Target, the DUF3768 domain-containing protein from Alphaproteobacteria: MSGLWELEHVFDAAHCHQCQGTTKLDWVPSQALQNRRVRALNDRFRTKGLGNGTVTLTQGVQEAGQAFILATIYAVRTFSDFSEDNDPWGEHDFGAVEIDGQKVFWKLDYYDPSLEQGSENPANDALTHRVLTIMLASEY
Starting binder, a 64-residue minibinder: MIKFPKKSKPASTINYKQLDKFLTHAEKYLKKTGKINKSSFNTKTIKKIIKEMEKEGIYLKFLQ

Predicted starting complex, target first:
């Protein structure tokens, strides 16, 4: 039993809702597996700065000064207050923090490596450039 | 507000080496003062951490 559970990473046609009704199998992961893979890459980039991506600060965040920027980045990197209410898909791609009474939003968006269009597969870091945007709530 | 053009420049250049130094000192400071709670993290605390780093000869060039 134990060794066969790694097969969820090879083929998951039984969970592929988009594959139903076709005469050719298109190998795709289940939505749950896709979400878990995206979450892991999102968390790695957000909390460790690893992977393909850019951190972007909006004008309001930049104008608040160095201490505010550092407080905000630290708060975003250490954010863990995800729930079914605020993160129903489990991707860890959005959150809110508060610095000096200022509410700040952060979000991840997924682009192709050339930043010309959306990523073809956000679960594949080689095909994805992540943009973590940090903004004041008033800018959202 | 933020557009993602073909050559989008990050709004800031993040020096990860400097950021790692800051995060390390921030963790030490929060453990030493007993302020591990994220809700107590504010610009006043950040300024104290920066001052402690400067006392150790570490000067951040973050976002310059």

Every structure here is computed, and each change in binding reflects how a structure prediction model scores that variant's interface; nothing has been measured.

What happens when a large aromatic residue near the start of the binder's first helix becomes a smaller, purely greasy one? The first candidate carries Y16I/N42S, the second mutation lying in the loop before helix 2, and is compared with the starting design.

Result: Y16I/N42S is predicted to stabilize the complex, and both mutations carry forward. The contacts do not explain why. Binder Tyr16 lies against target Gly49 and Arg77, while Ile16 keeps no lasting contact in this model. Asn42 grazes target Ala71 and Asp100; Ser42 grazes only Asp100. Elsewhere, binder Ile2 now reaches target Tyr111. The two mutations arrive together, so neither earns the credit alone.

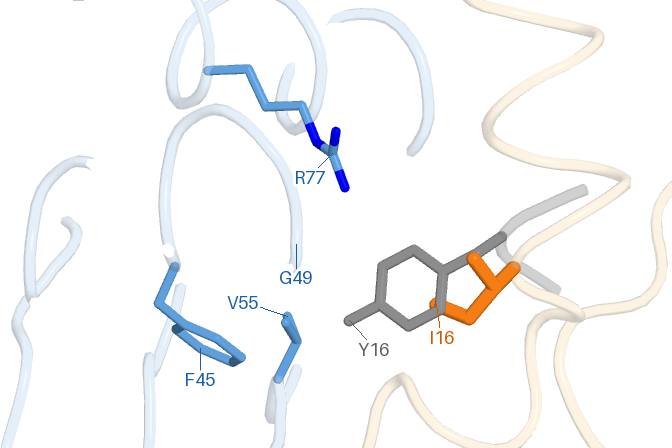
Y16I near target Phe45, Gly49, Val55 and Arg77, with the old side chain in gray, the new one in orange and the target's residues in blue. Throughout, dashed lines are the polar contacts of just the one model drawn; the text counts only contacts that most of the models share.

Can the binder's greasy contacts be trimmed at three places at once? This candidate adds I2L/I46A/F62P to the best design so far, touching the front tail, helix 2 and the loop near the binder's end.

Result: I2L/I46A/F62P leaves predicted affinity about where it was, so the best design so far stands. Leu2 loses the contacts Ile2 makes with target Tyr111, Glu116 and Gln117. Ala46 keeps target Ala67 but gives up Leu70 and Ala71, and Pro62 loses Gln66 and Ile69. The binder also settles differently: Ile16 gains target Phe45 and Gly49, and Leu23 gains Ile73. Those gains may offset the losses, though the combination cannot show which change matters.

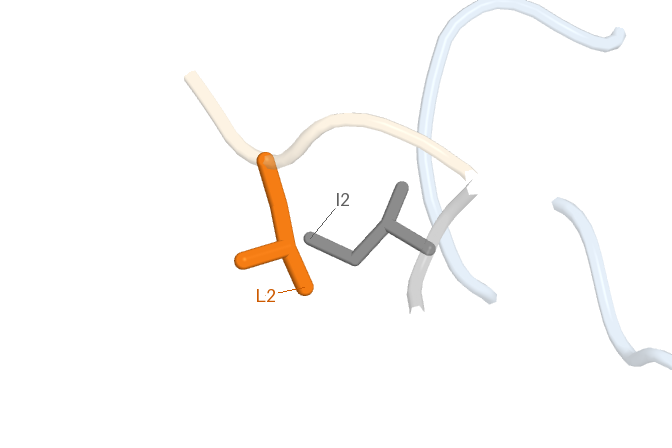
I2L, with the old binder laid onto the new pose and no target residue close enough to be drawn.

Does it matter whether a greasy side chain branches close to the backbone or further out? L19I/N37T tests this in the middle of helix 1, together with a small change in the loop that follows the helix.

Result: for L19I/N37T, predicted affinity increases, and the pair joins the best design so far. Leu19 touches target Ile73 and Arg77; Ile19 holds on to Ile73 alone. Position 37 has no lasting target contact before or after, and the Ile2 contact with target Tyr111 disappears as the pose adjusts. An isoleucine probably suits a greasy neighbor such as Ile73, but the shorter contact list does not account for the gain.

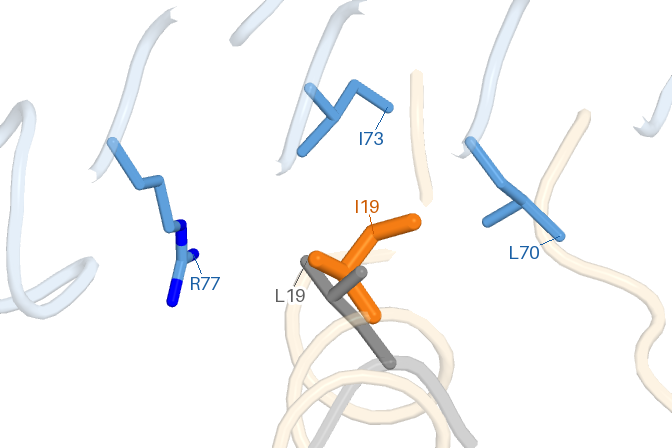
L19I beside target Leu70, Ile73 and Arg77.

How much does one aromatic ring on helix 1 contribute? F22A cuts the side chain back to a single methyl group and changes nothing else.

Result: F22A is predicted to destabilize the complex strongly, and it is dropped. In the best design so far, binder Phe22 rests on target Leu70. With Ala22, the model no longer settles on a dependable placement. The likely reason is size: alanine is too small to replace the greasy surface of phenylalanine.

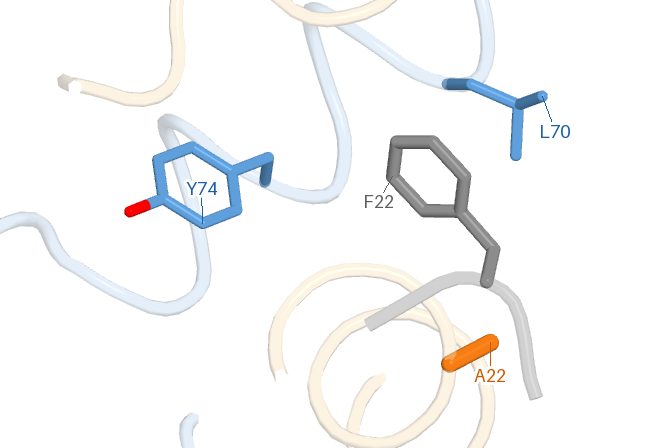
F22A, laid onto the earlier design's pose, near target Leu70 and Tyr74.

Could the binder's closing loop do its work with more polar rings? F62H/L63Y swaps two greasy neighbors for histidine and tyrosine.

Result: with F62H/L63Y, predicted affinity decreases, and the best design so far is unchanged. Phe62 covers target Gln66, Ile69 and Leu70, whereas His62 only brushes Gln66. Tyr63 does pick up Gln66 and Leu70. Yet the pose moves, and the backbone hydrogen bonds from binder Ser12 to target Leu57 and from Ile14 to Val55 are lost. Histidine's greater polarity may fit this greasy patch less well, but the two mutations are not separated.

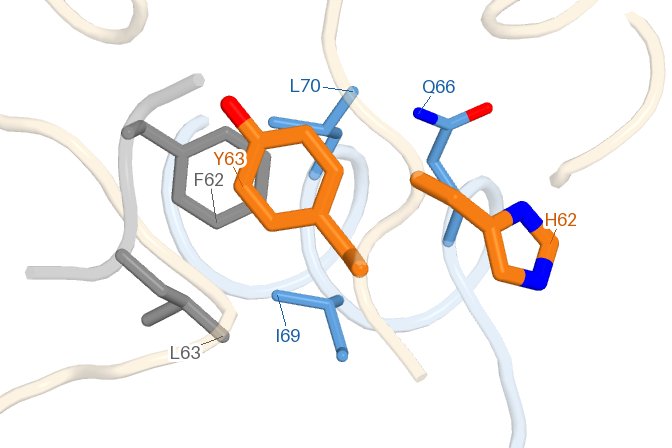
F62H/L63Y, with the old binder laid onto the new pose, near target Gln66, Ile69 and Leu70.

What if a charge enters the closing loop while the loop before helix 2 loses a side chain? The candidate is S42G/L60D.

Result: S42G/L60D brings a large predicted loss and goes no further. Position 42 makes only glancing contact either way. Leu60, however, touches target Leu70, and Asp60 does not. Backbone hydrogen bonds from binder Lys38 to target Tyr74 and from Ser39 to Thr78 vanish too. A negative charge is a plausible misfit beside a greasy leucine, although the blame cannot be assigned to L60D with certainty.

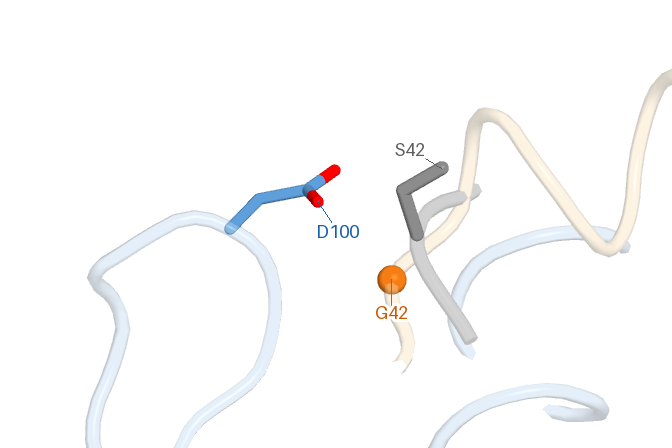
S42G beside target Asp100.

Binder residue 12 sits on a short strand, and residue 39 in the loop between the helices. What do S12G/S39D do there?

Result: S12G/S39D scores about the same, so the best design so far keeps both serines. Ser12 bonds to the backbone of target Leu57 through its own backbone and its side chain. Gly12 has no side chain to offer, but its backbone still reaches Leu57 and also Thr56. Asp39 loses the backbone hydrogen bond that Ser39 makes to Thr78. New contacts arise elsewhere, including binder Leu30 against target Tyr74, and may balance the account.

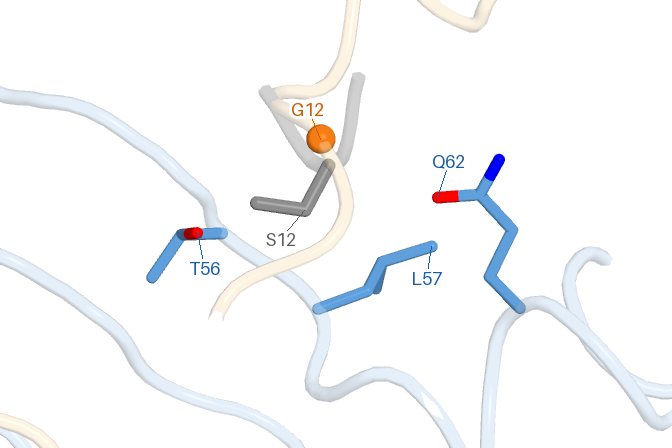
S12G beside target Thr56, Leu57 and Gln62.

Would the same strand position accept a small greasy side chain? This candidate combines S12A/L23F/K38S, adding an aromatic ring on helix 1 and a shorter side chain in the loop after it.

Result: S12A/L23F/K38S is predicted to stabilize the complex, and all three mutations are kept. Ala12 retains the backbone pairing with target Leu57 and adds contact with Gln62. Phe23 stays against target Tyr74 but leaves Arg77, and Ser38 loses the backbone hydrogen bond that Lys38 makes to Tyr74. Phenylalanine may suit an aromatic neighbor such as Tyr74, yet the gain belongs to the trio as a whole.

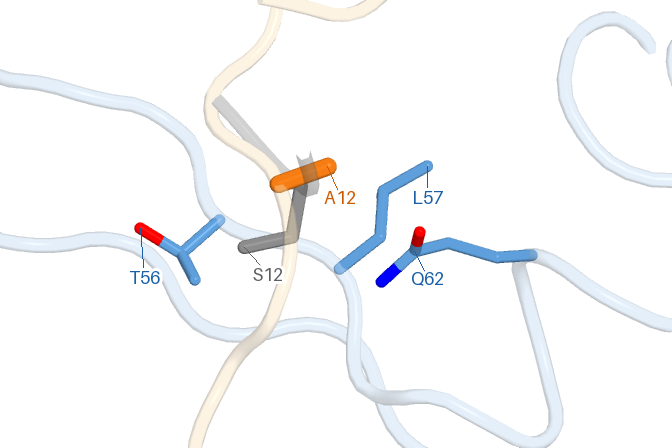
S12A beside target Thr56, Leu57 and Gln62.

Can a long, positively charged side chain beside helix 2 find something to hold? S40R/I50V tries one, while shortening a greasy residue further along that helix.

Result: no clear change in predicted affinity follows from S40R/I50V, and the best design so far remains. Arg40 makes only light contact with target Ala75, Val97, Glu98 and Ile99. Val50 just skims Gln66 and Leu70, which Ile50 holds more firmly, as might be expected of a smaller side chain. Phe22, Phe23 and Ala26 gain contacts with target Tyr74 or Arg77, so gains and losses may cancel.

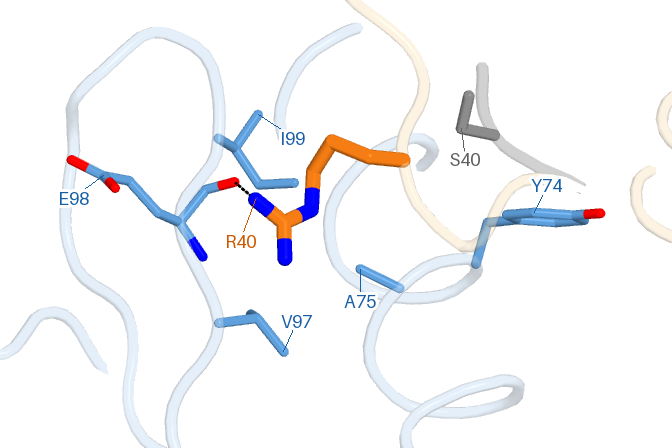
S40R near target Tyr74, Ala75, Val97, Glu98 and Ile99.

What remains if the side chain at position 62 is removed altogether? F62G, made alone, asks just that.

Result: F62G is predicted to destabilize the complex, and Phe62 stays. The phenylalanine lies over target Gln66, Ile69 and Leu70; glycine leaves all three uncovered. New contacts, such as binder Phe23 with target Arg77, do not make up the difference. The simplest inference is that this patch wants a greasy side chain over it.

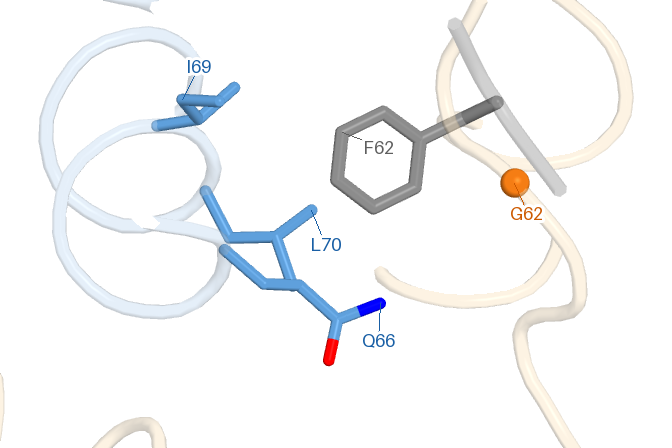
F62G near target Gln66, Ile69 and Leu70.

Helix 1 carries an acidic residue at 20 and an aromatic one at 22. Does D20F/F22Y, which trades the charge for a ring and adds a hydroxyl to the other ring, hold up?

Result: D20F/F22Y suffers a large predicted loss and is left behind. Asp20 forms a salt bridge with target Arg77, and Phe22 sits on Leu70. In the variant, neither new side chain has a trustworthy position. An uncharged phenylalanine cannot form the salt bridge, which may be part of the reason, but the effect of F22Y is mixed in.

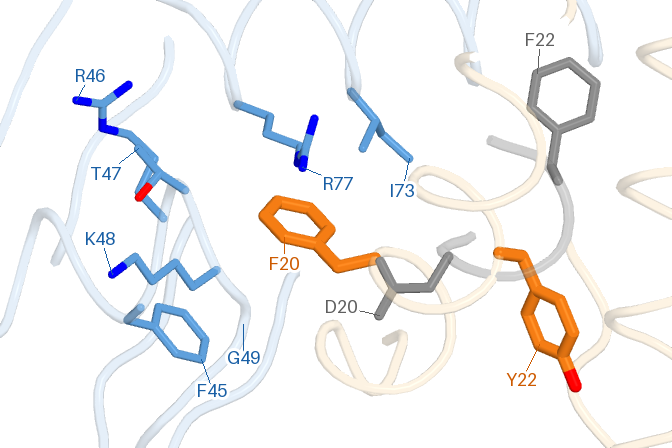
D20F/F22Y near target Phe45, Arg46, Thr47, Lys48, Gly49, Ile73 and Arg77.

Does position 46, on the face of helix 2 that meets the target, need a fully greasy side chain? I46T is a single mutation to something smaller and partly polar.

Result: predicted affinity increases with I46T, which becomes part of the best design so far. Ile46 touches target Ala67, Leu70 and Ala71; Thr46 keeps the first two. Meanwhile binder Phe23 reaches Arg77, Ala26 reaches Tyr74 and Phe41 reaches Ala71. A smaller residue may let neighboring side chains come closer.

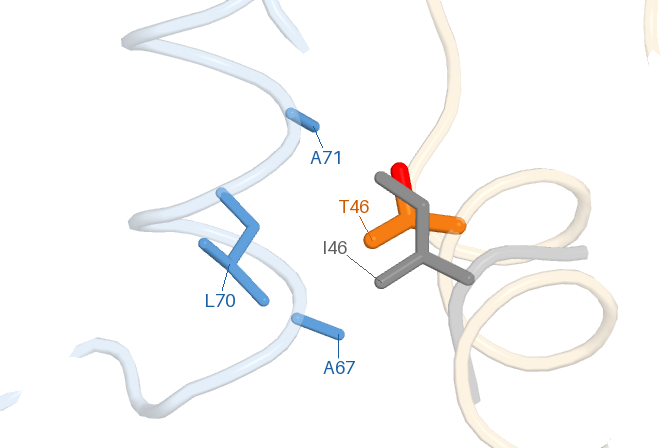
I46T beside target Ala67, Leu70 and Ala71.

Two loop positions have no lasting contact with the target. Are they therefore free to change? P5L/S39G alters both.

Result: P5L/S39G is predicted to destabilize the complex strongly, and neither mutation is adopted. The contacts offer little explanation. Leu5 still touches nothing lasting, Gly39 only grazes target Ala75, and the one listed loss is binder Ile16 against Val55. Glycine does make a loop more flexible, which may be relevant, but here two mutations act together.

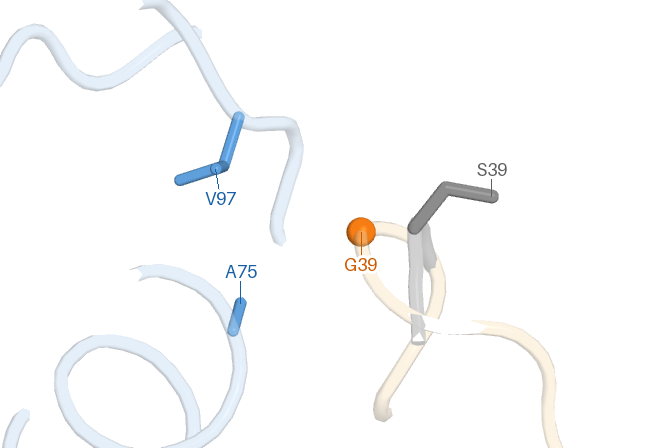
S39G near target Ala75 and Val97.

What do the first turns of helix 2 contribute? T43G/K47I removes one side chain and replaces a charged one with a greasy one.

Result: for T43G/K47I the predicted loss is large, and the best design so far stands. Thr43 lies against target Ala67, Phe68 and Asp100, and hydrogen-bonds to Asp100 through both its backbone and its side chain. Lys47 rests on Ala67. The variant has no reliable placement at either position. Glycine cannot supply the side-chain hydrogen bond, a likely contributor, though K47I is not ruled out.

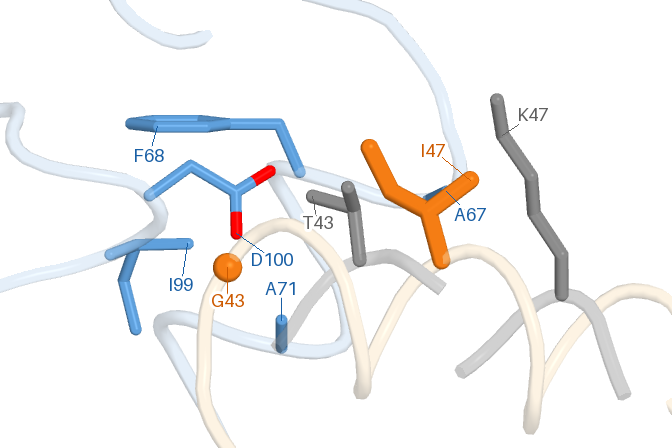
T43G/K47I, laid onto the earlier design's pose, near target Ala67, Phe68, Ala71, Ile99 and Asp100.

Back to position 62: is a small greasy side chain enough? F62A is tested alone, now in the design that carries Thr46.

Result: F62A is predicted to destabilize the complex by a wide margin, so Phe62 remains. Alanine only skims target Gln66 and loses Ile69 and Leu70. Binder Leu63 moves against Ile69, but other contacts go, including the Thr43 backbone hydrogen bond to Asp100. As with glycine, too little side chain is left to cover the patch.

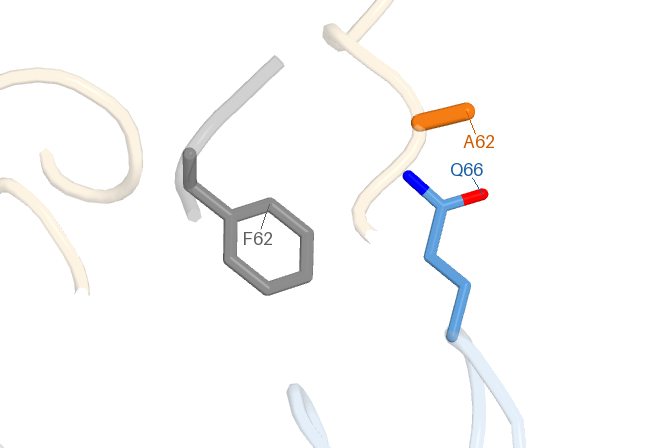
F62A, with the old binder laid onto the new pose, beside target Gln66.

And P5L by itself, without the glycine at 39?

Result: P5L makes no real difference to predicted affinity, and Pro5 is retained. Leu5 just grazes target Leu115, where Pro5 has no lasting contact. Set beside P5L/S39G, this points to S39G, or to its pairing with P5L, as the source of that earlier large loss.

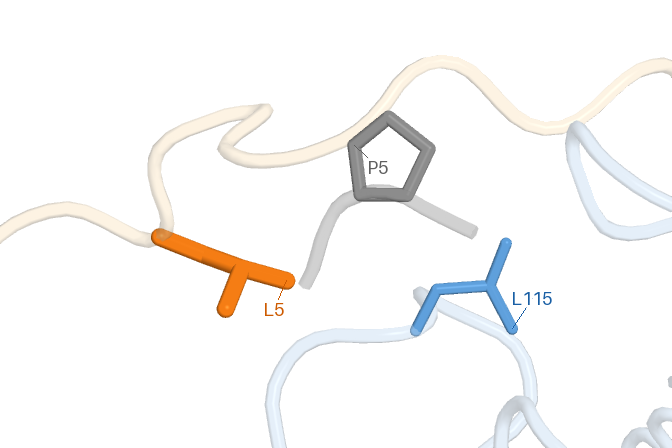
P5L, with the old binder laid onto the new pose, beside target Leu115.

If alanine works at position 12, does a much larger greasy residue work too? A12F comes with L30A, which shortens a side chain on helix 1.

Result: A12F/L30A lowers predicted affinity, and the best design so far keeps Ala12 and Leu30. Phe12 preserves the backbone pairing with target Leu57 and touches more: Leu57, Thr58, Gln59 and Gln62. Ala30, by contrast, only skims Tyr74, which Leu30 covers. The smaller side chain at 30 may be what costs, but the candidate does not isolate it.

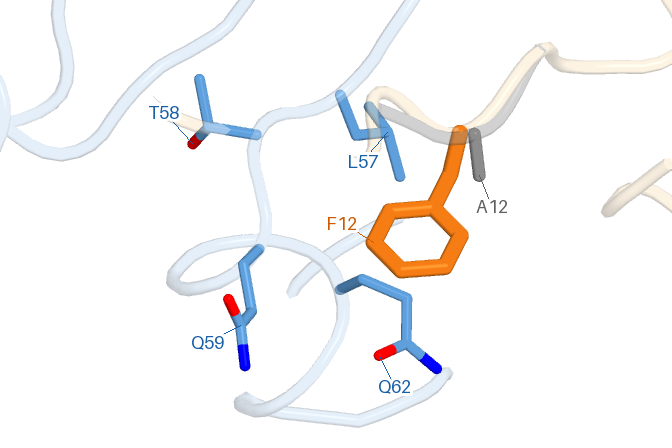
A12F near target Leu57, Thr58, Gln59 and Gln62.

What follows from P10L/F23L/A26Y, which changes the loop before the strand, returns position 23 to leucine and puts a bulky ring on helix 1?

Result: P10L/F23L/A26Y is predicted to destabilize the complex strongly, and none of it is carried forward. Leu10 loses the backbone hydrogen bond that Pro10 makes to target Gln62. Leu23 still meets Tyr74 and Arg77 and gains Ile73, but gives up Thr78. Tyr26 stays against Tyr74. The bulk of tyrosine may crowd that spot, yet three simultaneous mutations leave the cause open.

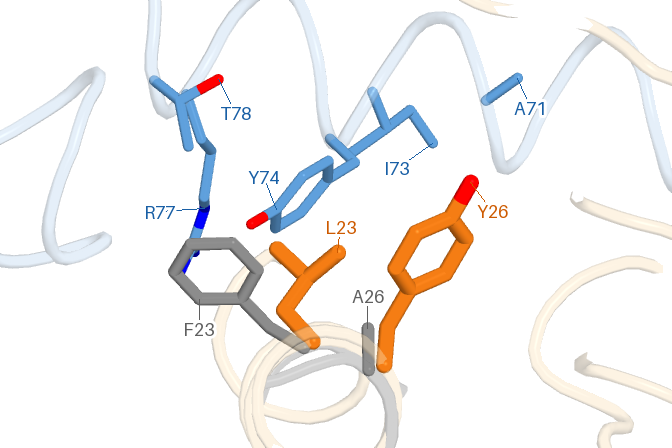
F23L/A26Y near target Ala71, Ile73, Tyr74, Arg77 and Thr78.

Can gentler replacements serve at 20 and 22? D20N/F22M keeps a similar shape at the first position and a greasy side chain at the second.

Result: D20N/F22M meets a large predicted loss, and the best design so far stays in place. Asn20 still hydrogen-bonds to target Arg77, but without a negative charge it cannot form the salt bridge. Met22 keeps Leu70 and exchanges Tyr74 for Ile73. Losing the charge, the ring or both could be responsible.

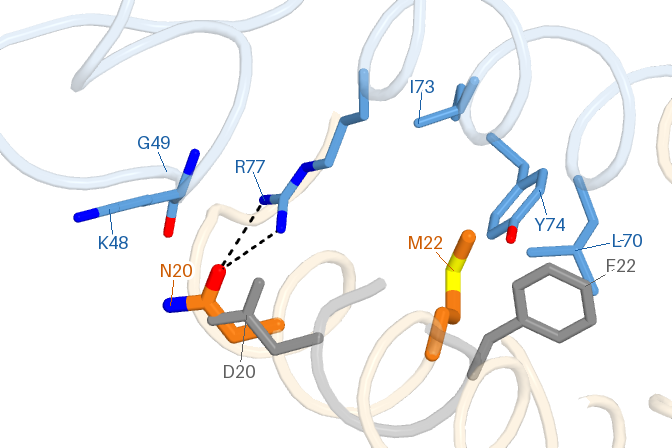
D20N/F22M near target Lys48, Gly49, Leu70, Ile73, Tyr74 and Arg77.

The overall best is therefore the design completed by I46T. It carries Y16I/N42S, L19I/N37T, S12A/L23F/K38S and I46T, and its predicted improvement over the starting design is large.

Final design: MIKFPKKSKPAATINIKQIDKFFTHAEKYLKKTGKITSSSFSTKTTKKIIKEMEKEGIYLKFLQ

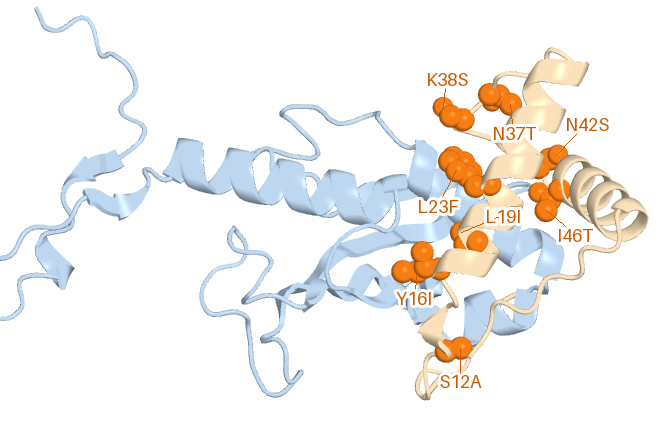
The whole final complex, with the target in pale blue, the binder in pale orange and the side chains that differ from the start as orange spheres.

What does this target want from a binder? The predictions favor greasy side chains over the target's helix around Leu70, Ile73 and Tyr74. Binder Phe22 is the clearest case: alanine alone costs a great deal, and tyrosine and methionine also fail, though only alongside changes at 20. Phe62 matters too, since glycine and alanine each lose ground alone; proline was tolerated once, in an earlier design and in company. Isoleucine at 16 and 19 and phenylalanine at 23 belong to improved combinations, so their separate value is unproven.

Smaller is sometimes better. Threonine at 46 outranks isoleucine on its own, and alanine at 12 belongs to a winning trio while its backbone pairs with target Leu57.

Polar partners deserve care. The final model keeps Asp20 opposite target Arg77 and Thr43 bonded to Asp100, and every candidate that changes either one loses heavily, always with a second mutation present.

The predictions advise against shrinking Phe22 or Phe62, and urge caution with a charge at 60 or a glycine at 39. That last position has no lasting target contact in the final model, a reminder that a contact list does not reveal everything a binder needs.